The target is a bacterial metallo-endopeptidase of the ImmA/IrrE family, or possibly one domain of it.

Target sequence: MISKQASILPRRLIRRYHTNDPFEIAAALDITVMERSDFQRQKGAFKVVLHNSFIFINATMSNEMKRIVCAHELGHALLHRSLGKTQECLMEFELFNITNSTEYEANLFAANLLLDDQSIESLIQDGFDVVQIARSLGTNVNLLLLKLQQMNNDNHLHLPDMPSRNFLGTISDDAGHL

Starting minibinder: MTRRELVMAIAELVARYWYRAVFGGRDPSLVDELENIEDDADDETLEEILAILEAEEAAEDDDDDDDQ

Predicted structure:
Amino acid sequence: MISKQASILPRRLIRRYHTNDPFEIAAALDITVMERSDFQRQKGAFKVVLHNSFIFINATMSNEMKRIVCAHELGHALLHRSLGKTQECLMEFELFNITNSTEYEANLFAANLLLDDQSIESLIQDGFDVVQIARSLGTNVNLLLLKLQQMNNDNHLHLPDMPSRNFLGTISDDAGHL
Amino acid sequence: MTRRELVMAIAELVARYWYRAVFGGRDPSLVDELENIEDDADDETLEEILAILEAEEAAEDDDDDDDQ
Repeated sequence: MISKQASILPRRLIRRYHTNDPFEIAAALDITVMERSDFQRQKGAFKVVLHNSFIFINATMSNEMKRIVCAHELGHALLHRSLGKTQECLMEFELFNITNSTEYEANLFAANLLLDDQSIESLIQDGFDVVQIARSLGTNVNLLLLKLQQMNNDNHLHLPDMPSRNFLGTISDDAGHL
Repeated sequence: MTRRELVMAIAELVARYWYRAVFGGRDPSLVDELENIEDDADDETLEEILAILEAEEAAEDDDDDDDQ
């Protein structure tokens, strides 16, 4: 069962702090973010130590991926704090793992924090396919697909007269770079 | 240092040790011993713990991570 907080809380944070930057939001919430270059394959992790929340980010990732991973771990810090002793972000961020609701909720939190419904709808109305939308928004295609799936399930996705079959376009896969 | 500052300094060093232990394939048992220090430790005890952790961090000559 998926918590509605994964959709609601990102919007509240953006309104309160006037930013969707997960690094700025983490700082505002007294969550310490540490970038580390000695990760092997992991992208990030979340840990609670002495009642303080810590987010670890693989420093070798692109700035785009760092933002996504930081938002994902911020989701754990806010939705799953009790899991902070053993929670790790997997190195692959291509997971739409609906059988692991904890990771799905963190990905949904990140998608709702980083991706604005109106911006996505505007690009769809302009005829962009999913790869073009991801490039325009500076985001990962897999995160965008997750967001689109959620928007469609909530009946918030207003598709224009464009051919839906070609909407997905060519999907970029950059998992080997992280 | 205030008590809050002492706890945060300790927590940061413990979190860095935990990270190295978990991702470096080392035993994180020291982290478990220090984790969740309750509020009944007085400030003097926290200062001693911090000094020990800082001395261990300063003695570390393995610096192939980016915590510099």

Every structure and every change in binding described here was predicted by computation, and none was measured in the lab.

## Mutant 1: D67Y

With D67Y, predicted affinity held about level. Asp67 lay in the binder's acidic tail and had no lasting contact with the target, so there was little to lose. The mutant could not be placed reliably on the target, leaving the role of Tyr67 unknown. The starting design was retained.

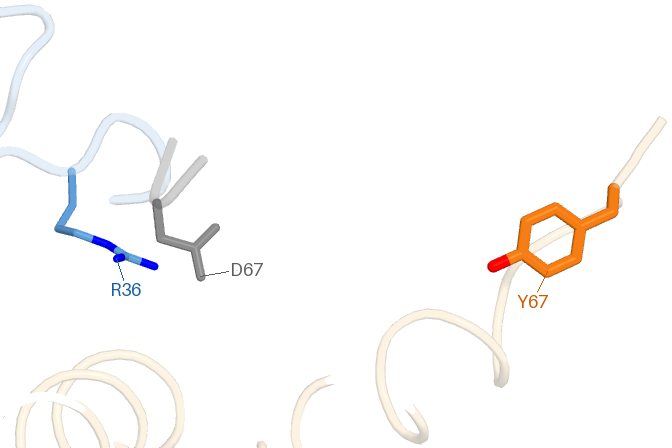
D67Y laid onto the earlier design's pose near target Arg36, with the old side chain gray, the new one orange and target residues blue. Each close-up shows one of several predicted models, with close polar atoms joined by dashes; the text goes by what most predictions agree on, which may be fewer bonds.

## Mutant 2: R4Y+E35K

Relative to the best design so far, R4Y+E35K worsened modelled binding. Both original residues had formed salt bridges: Arg4, in the binder's first helix, with target Asp30, and Glu35, in its second helix, with target Lys47. Tyrosine lacks arginine's charge, and a lysine at position 35 could repel Lys47. Either might explain the decline, but the mutant's pose was uncertain. Neither substitution was kept.

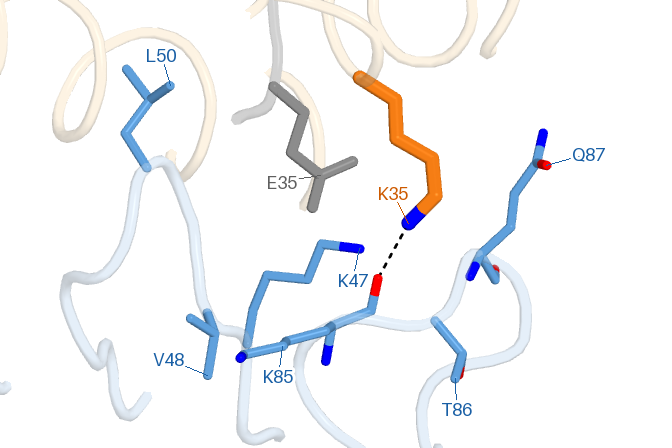
E35K with nearby target residues, including Lys47, Leu50 and Gln87.

## Mutant 3: M8W

What M8W produced was essentially unaltered predicted binding. Met8, in the first helix, had rested against the target's strand residues Asn52 and Phe54. Tryptophan is also hydrophobic and might cover the same surface, though no dependable pose emerged to show that it did. Methionine stayed.

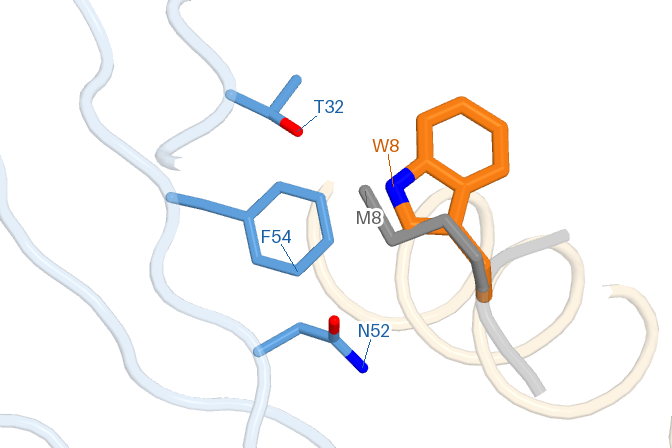
M8W beside target Thr32, Asn52 and Phe54.

## Mutant 4: E12N+W18K

As a result of E12N+W18K, predicted affinity fell. In the first helix, Glu12 had lain against target Met34 and Phe54, and Trp18 against target Lys47 and Phe56. Asparagine offers less carbon surface than glutamate, while lysine replaces a broad ring with a positive charge near Lys47. Both are plausible costs, but they were not tested separately and the new pose was unreliable. The pair was dropped.

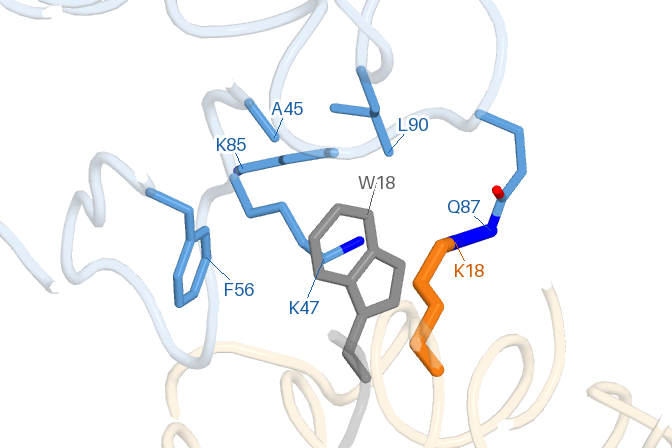
W18K among target residues including Ala45, Lys47 and Phe56.

## Mutant 5: R16K

For R16K, computed binding remained close to that of the best design so far. Lys16 reached from the first helix to target Met34, as Arg16 had, although its charge sat near the positive Arg36 of the target. Both side chains have long, flexible carbon stems, which probably made them interchangeable against methionine. Arginine was retained.

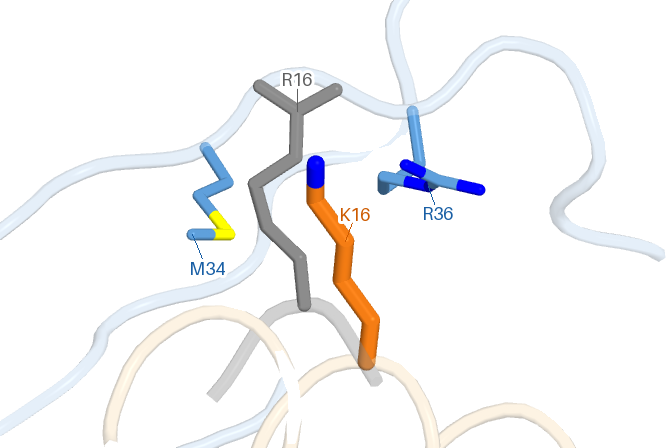
R16K next to target Met34 and Arg36.

## Mutant 6: Y19F

The outcome of Y19F was tighter predicted binding. Tyr19, in the first helix, had nestled among target Arg36, Asp38, Phe39 and Phe56, forming hydrogen bonds to Asp38 and the backbone of Phe39. Phe19 lost those bonds but kept the same neighbours. A hydroxyl must shed water to enter an interface, and its new bonds do not always repay that cost, so the ring may have been the valuable part. This mutant became the best design so far.

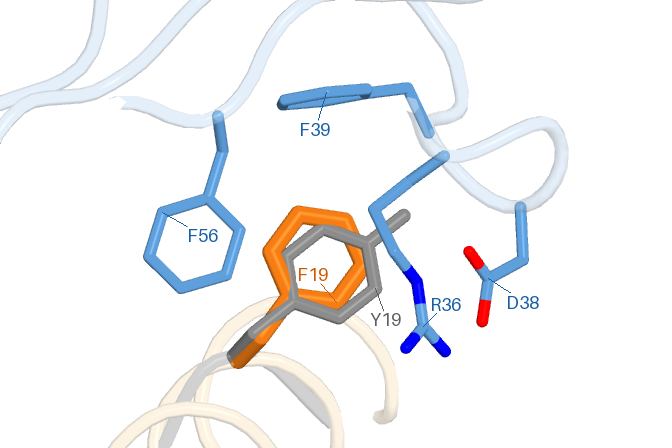
Y19F amid target Arg36, Asp38, Phe39 and Phe56.

## Mutant 7: E35D

After E35D, expected affinity stayed about the same. In the model of the Y19F design, Glu35 only grazed target Leu50, whereas the shorter Asp35 formed a salt bridge with target Lys47. That favourable pairing brought no clear benefit, and the contacts did not reveal why. The substitution was not carried forward.

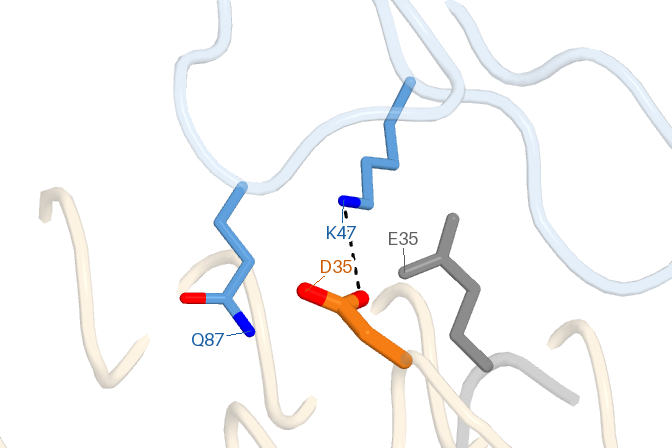
E35D near target Lys47 and Gln87, with the old binder laid onto the new pose.

## Mutant 8: V22E

Against the best design so far, V22E made modelled binding far worse. Val22, late in the first helix, had no persistent target contact, and the mutant had no trustworthy pose, so contacts could not explain the drop. One possibility is that a carboxylate was poorly tolerated between the binder's aromatic residues Phe19 and Phe23, which both touched the target. Valine stayed.

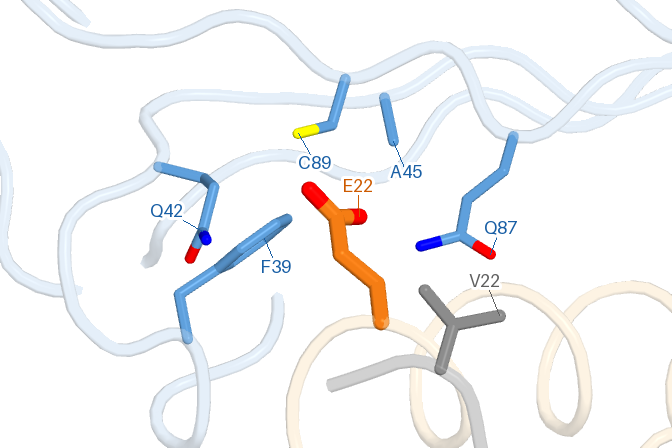
V22E laid onto the earlier design's pose, near target Phe39, Gln42, Ala45, Gln87 and Cys89.

## Mutant 9: F19D+V31S

What F19D+V31S produced was much weaker predicted binding. Phe19 had filled the site formed by target Arg36, Asp38, Phe39 and Phe56, while Val31, in the second helix, only brushed target Lys47. Aspartate would remove the ring and bring a negative charge close to Asp38. That made F19D the likelier cause, though V31S could have contributed and the mutant's placement was uncertain. Both were discarded.

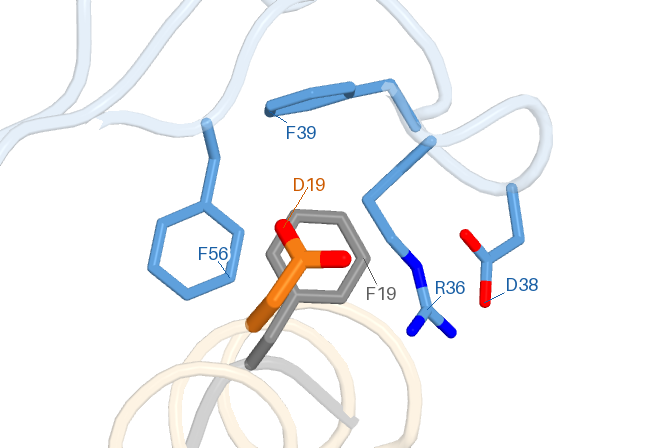
F19D laid onto the earlier design's pose, with target Arg36, Asp38, Phe39 and Phe56.

## Mutant 10: A11Q

As a result of A11Q, computed affinity decreased. Ala11, in the first helix, had fitted against target Val49, Leu50 and Phe54. Gln11 kept the latter two and hydrogen-bonded to the backbone of Leu50, but lost Val49. Elsewhere, binder Met8 came away from target Asn52 and Phe54, and binder Ile10 from Leu50. New contacts, from binder Ala15 to target Val49 and a hydrogen bond from binder Asp32 to target Gln87, apparently did not compensate. The larger side chain probably wedged this part of the helix off the surface, and alanine was retained.

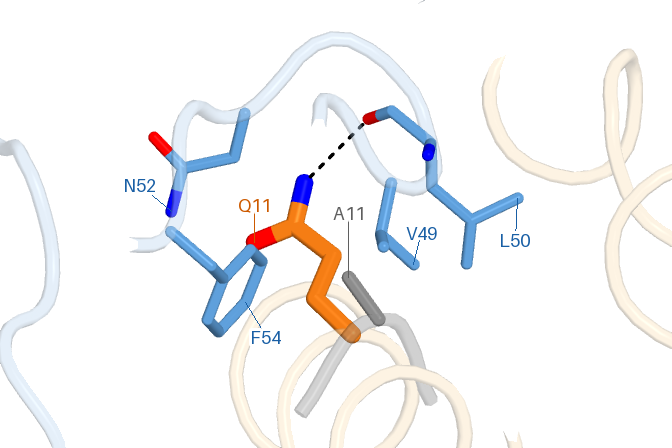
A11Q against target Val49, Leu50, Asn52 and Phe54.

## Mutant 11: R16F

With R16F, predicted binding fell below that of the best design so far. Arg16 had touched target Met34 while lying near the like charge of target Arg36. Phe16 leaned on Arg36 and left Met34, and binder Arg20 was no longer close to Arg36 either. Less repulsion might have been expected to help. Since lysine had preserved both the Met34 contact and predicted binding, losing that contact may have mattered more. Arg16 stayed.

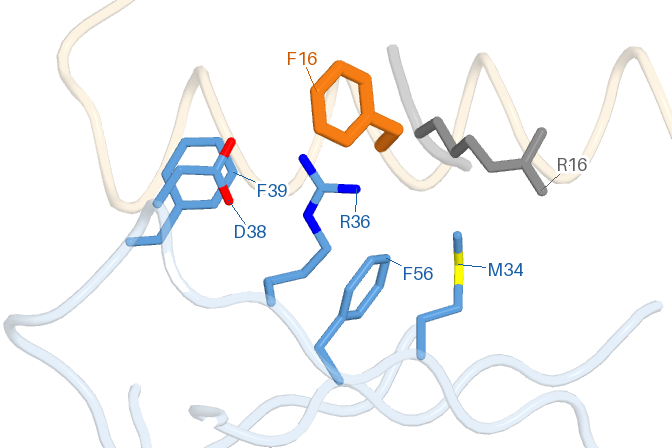
R16F with target Met34, Arg36, Asp38, Phe39 and Phe56.

## Mutant 12: L34M

The effect of L34M on modelled binding was negligible. Leu34, in the second helix, made only glancing contact with target Leu50, and its replacement did the same. Exchanging similarly sized hydrophobic side chains at the margin probably changed little that the target could sense. Leucine was kept.

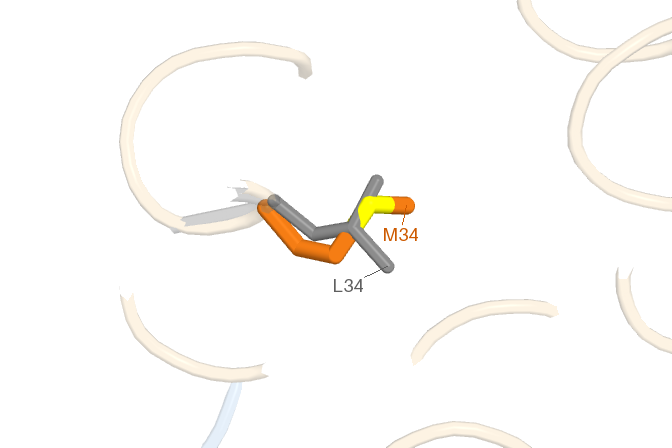
L34M, with no target residue close enough to be drawn.

## Mutant 13: E12Y+E38P

Following E12Y+E38P, predicted affinity rose. Tyr12 met target Met34 and Phe54, as Glu12 had, but an aromatic ring plausibly suited these nonpolar partners better than a charged side chain. In the loop after the binder's second helix, Glu38 had skimmed target Leu50 and His51, whereas Pro38 made no lasting contact. Its neighbour Asp39, however, now lay against His51 and hydrogen-bonded to it, perhaps because proline restricted the loop's shape. The gain could not be assigned to either substitution alone. Both were carried forward in the new best design so far.

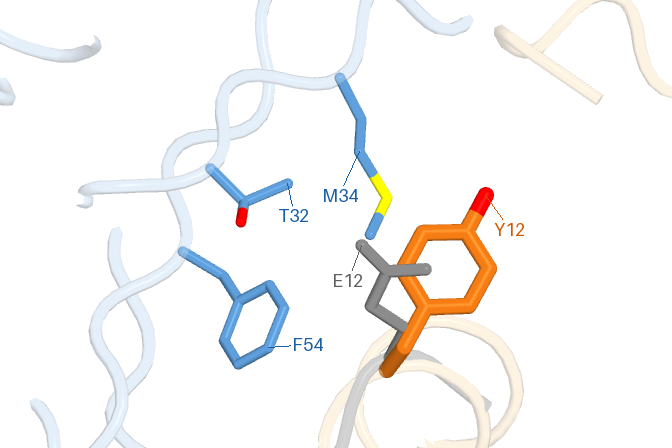
E12Y beside target Thr32, Met34 and Phe54.

## Mutant 14: D66Y

Compared with the best design so far, D66Y left computed binding about where it was. Neither Asp66 nor Tyr66 engaged the target consistently from the binder's tail. An aromatic ring presumably adds little without a surface to settle on, and the substitution was not kept.

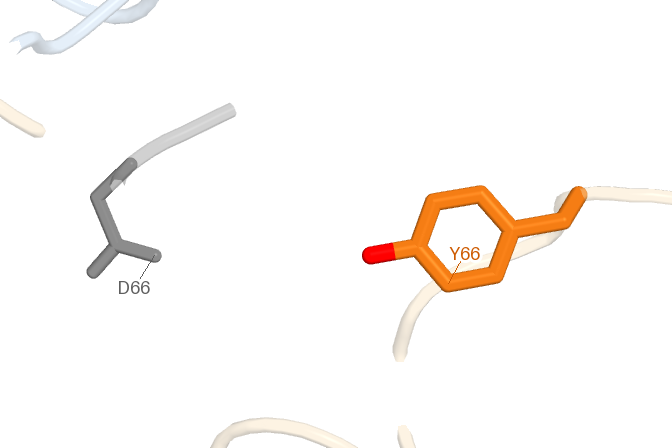
D66Y with the old binder laid onto the new pose and no target residue close enough to be drawn.

## Mutant 15: R20I+F23Y

What R20I+F23Y produced was far weaker predicted binding, along with a shifted pose. Arg20 had lightly touched target Arg36 and Asp38, and Ile20 brushed only Arg36. At the end of the first helix, Phe23 had lain against target Phe39, Gln42 and Ala45, with a backbone hydrogen bond to Gln40. Tyr23 kept Phe39 and Gln42 but lost the rest.

Binder Trp18 now reached target Ala45 and binder Asp32 reached target Gln87, while binder Arg16 lost target Met34. The added hydroxyl may have been hard to accommodate, displacing the helix, but R20I could share the responsibility. Neither substitution was retained.

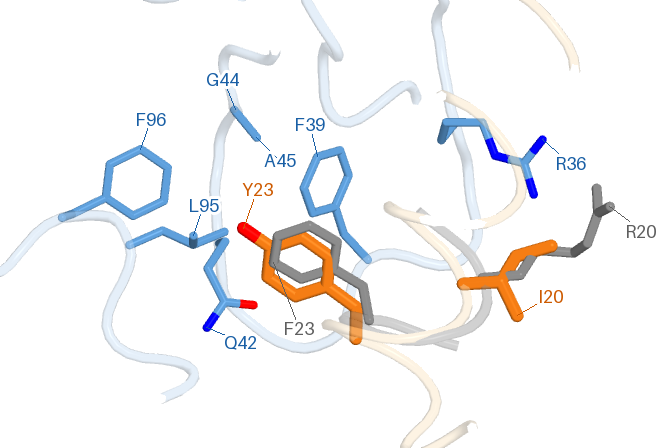
R20I+F23Y among target residues including Arg36, Phe39, Gln42 and Ala45.

## Mutant 16: D64M

With D64M, expected affinity was roughly unchanged. Asp64, in the binder's tail, had come near the like-charged target Asp38, and Met64 had no stable contact. Any repulsion relieved was probably small, since a mobile tail can simply move away. Aspartate stayed.

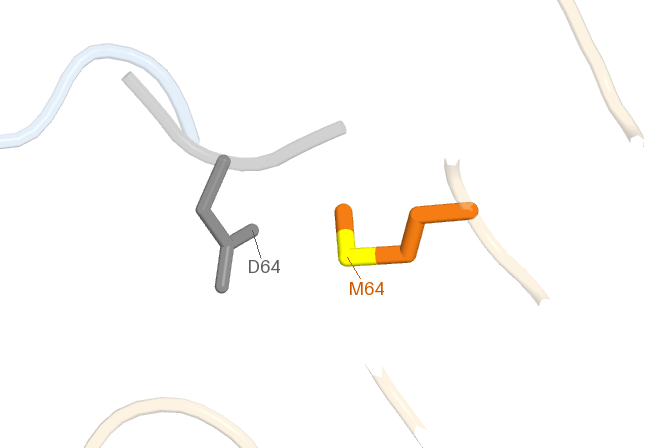
D64M with the old binder laid onto the new pose and no target residue close enough to be drawn.

## Mutant 17: E35D

Relative to the best design so far, which now carried Tyr12 and Pro38, E35D improved predicted binding. Both Glu35 and Asp35 formed a salt bridge with target Lys47, so the contacts did not explain the gain. The shorter aspartate might hold that bridge at less cost in flexibility. Because the same substitution had been neutral in mutant 7, any such advantage seemed to depend on the surrounding sequence. It was kept.

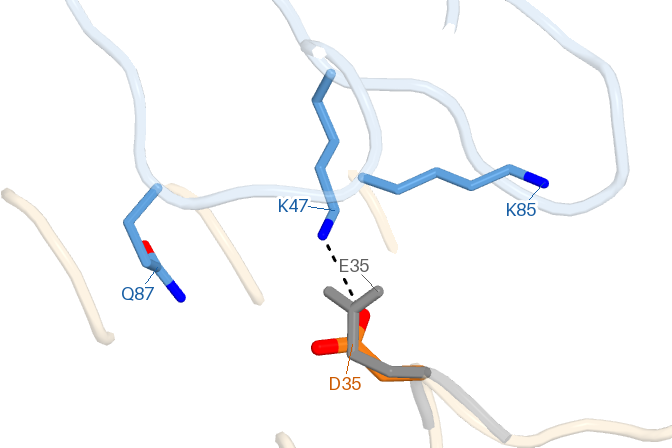
E35D near target Lys47, Lys85 and Gln87.

## The resulting design

The best design overall carried E12Y+Y19F+E35D+E38P. Its predicted binding was far better than that of the starting design, and its interface was modelled with confidence.

Final sequence: MTRRELVMAIAYLVARYWFRAVFGGRDPSLVDELDNIPDDADDETLEEILAILEAEEAAEDDDDDDDQ

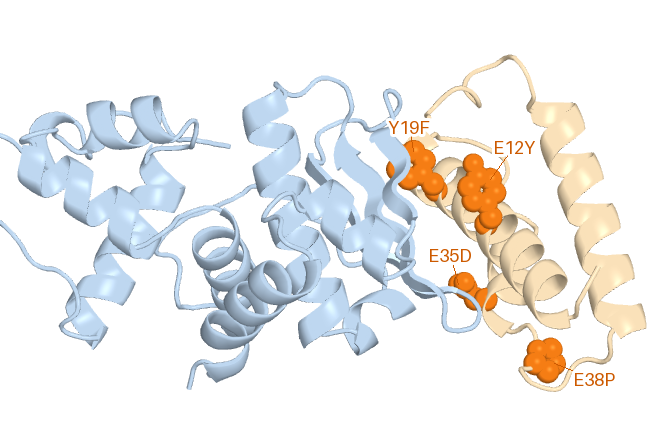
The whole final complex, with the target pale blue, the binder pale orange and the side chains that differ from the start as orange spheres.

The predictions favoured a largely hydrophobic face on the binder's first helix, laid across the target's strands and adjoining loops. Val7, Met8, Ile10, Ala11, Val14 and Ala15 together covered target Val49, Leu50, Asn52 and Phe54, with small alanine preferred to glutamine at position 11. Target Met34 was met by an aromatic residue at binder position 12 and a long, flexible arginine or lysine at position 16.

Further along, the models favoured phenylalanine over tyrosine at position 19, against target Arg36, Asp38, Phe39 and Phe56. Binder Trp18 lay against target Lys47 and Phe56, Val22 against target Gln87, and Phe23 against target Phe39, Gln42, Ala45 and Cys89. Beyond that helix, an acidic residue at position 35, ultimately aspartate, paired with target Lys47. In the loop containing Pro38, binder Ile37 touched target Leu50 and Asp39 bonded to target His51.

The predictions argued against glutamine at binder position 11, phenylalanine at 16 and glutamate at 22. Less firmly, because each came with another substitution, they discouraged charged residues at 18 and 19, tyrosine at 23 and a positive charge at 35. Changes to the tail made little predicted difference, and an extra hydrogen bond was no assurance of improvement when close nonpolar packing was lost with it.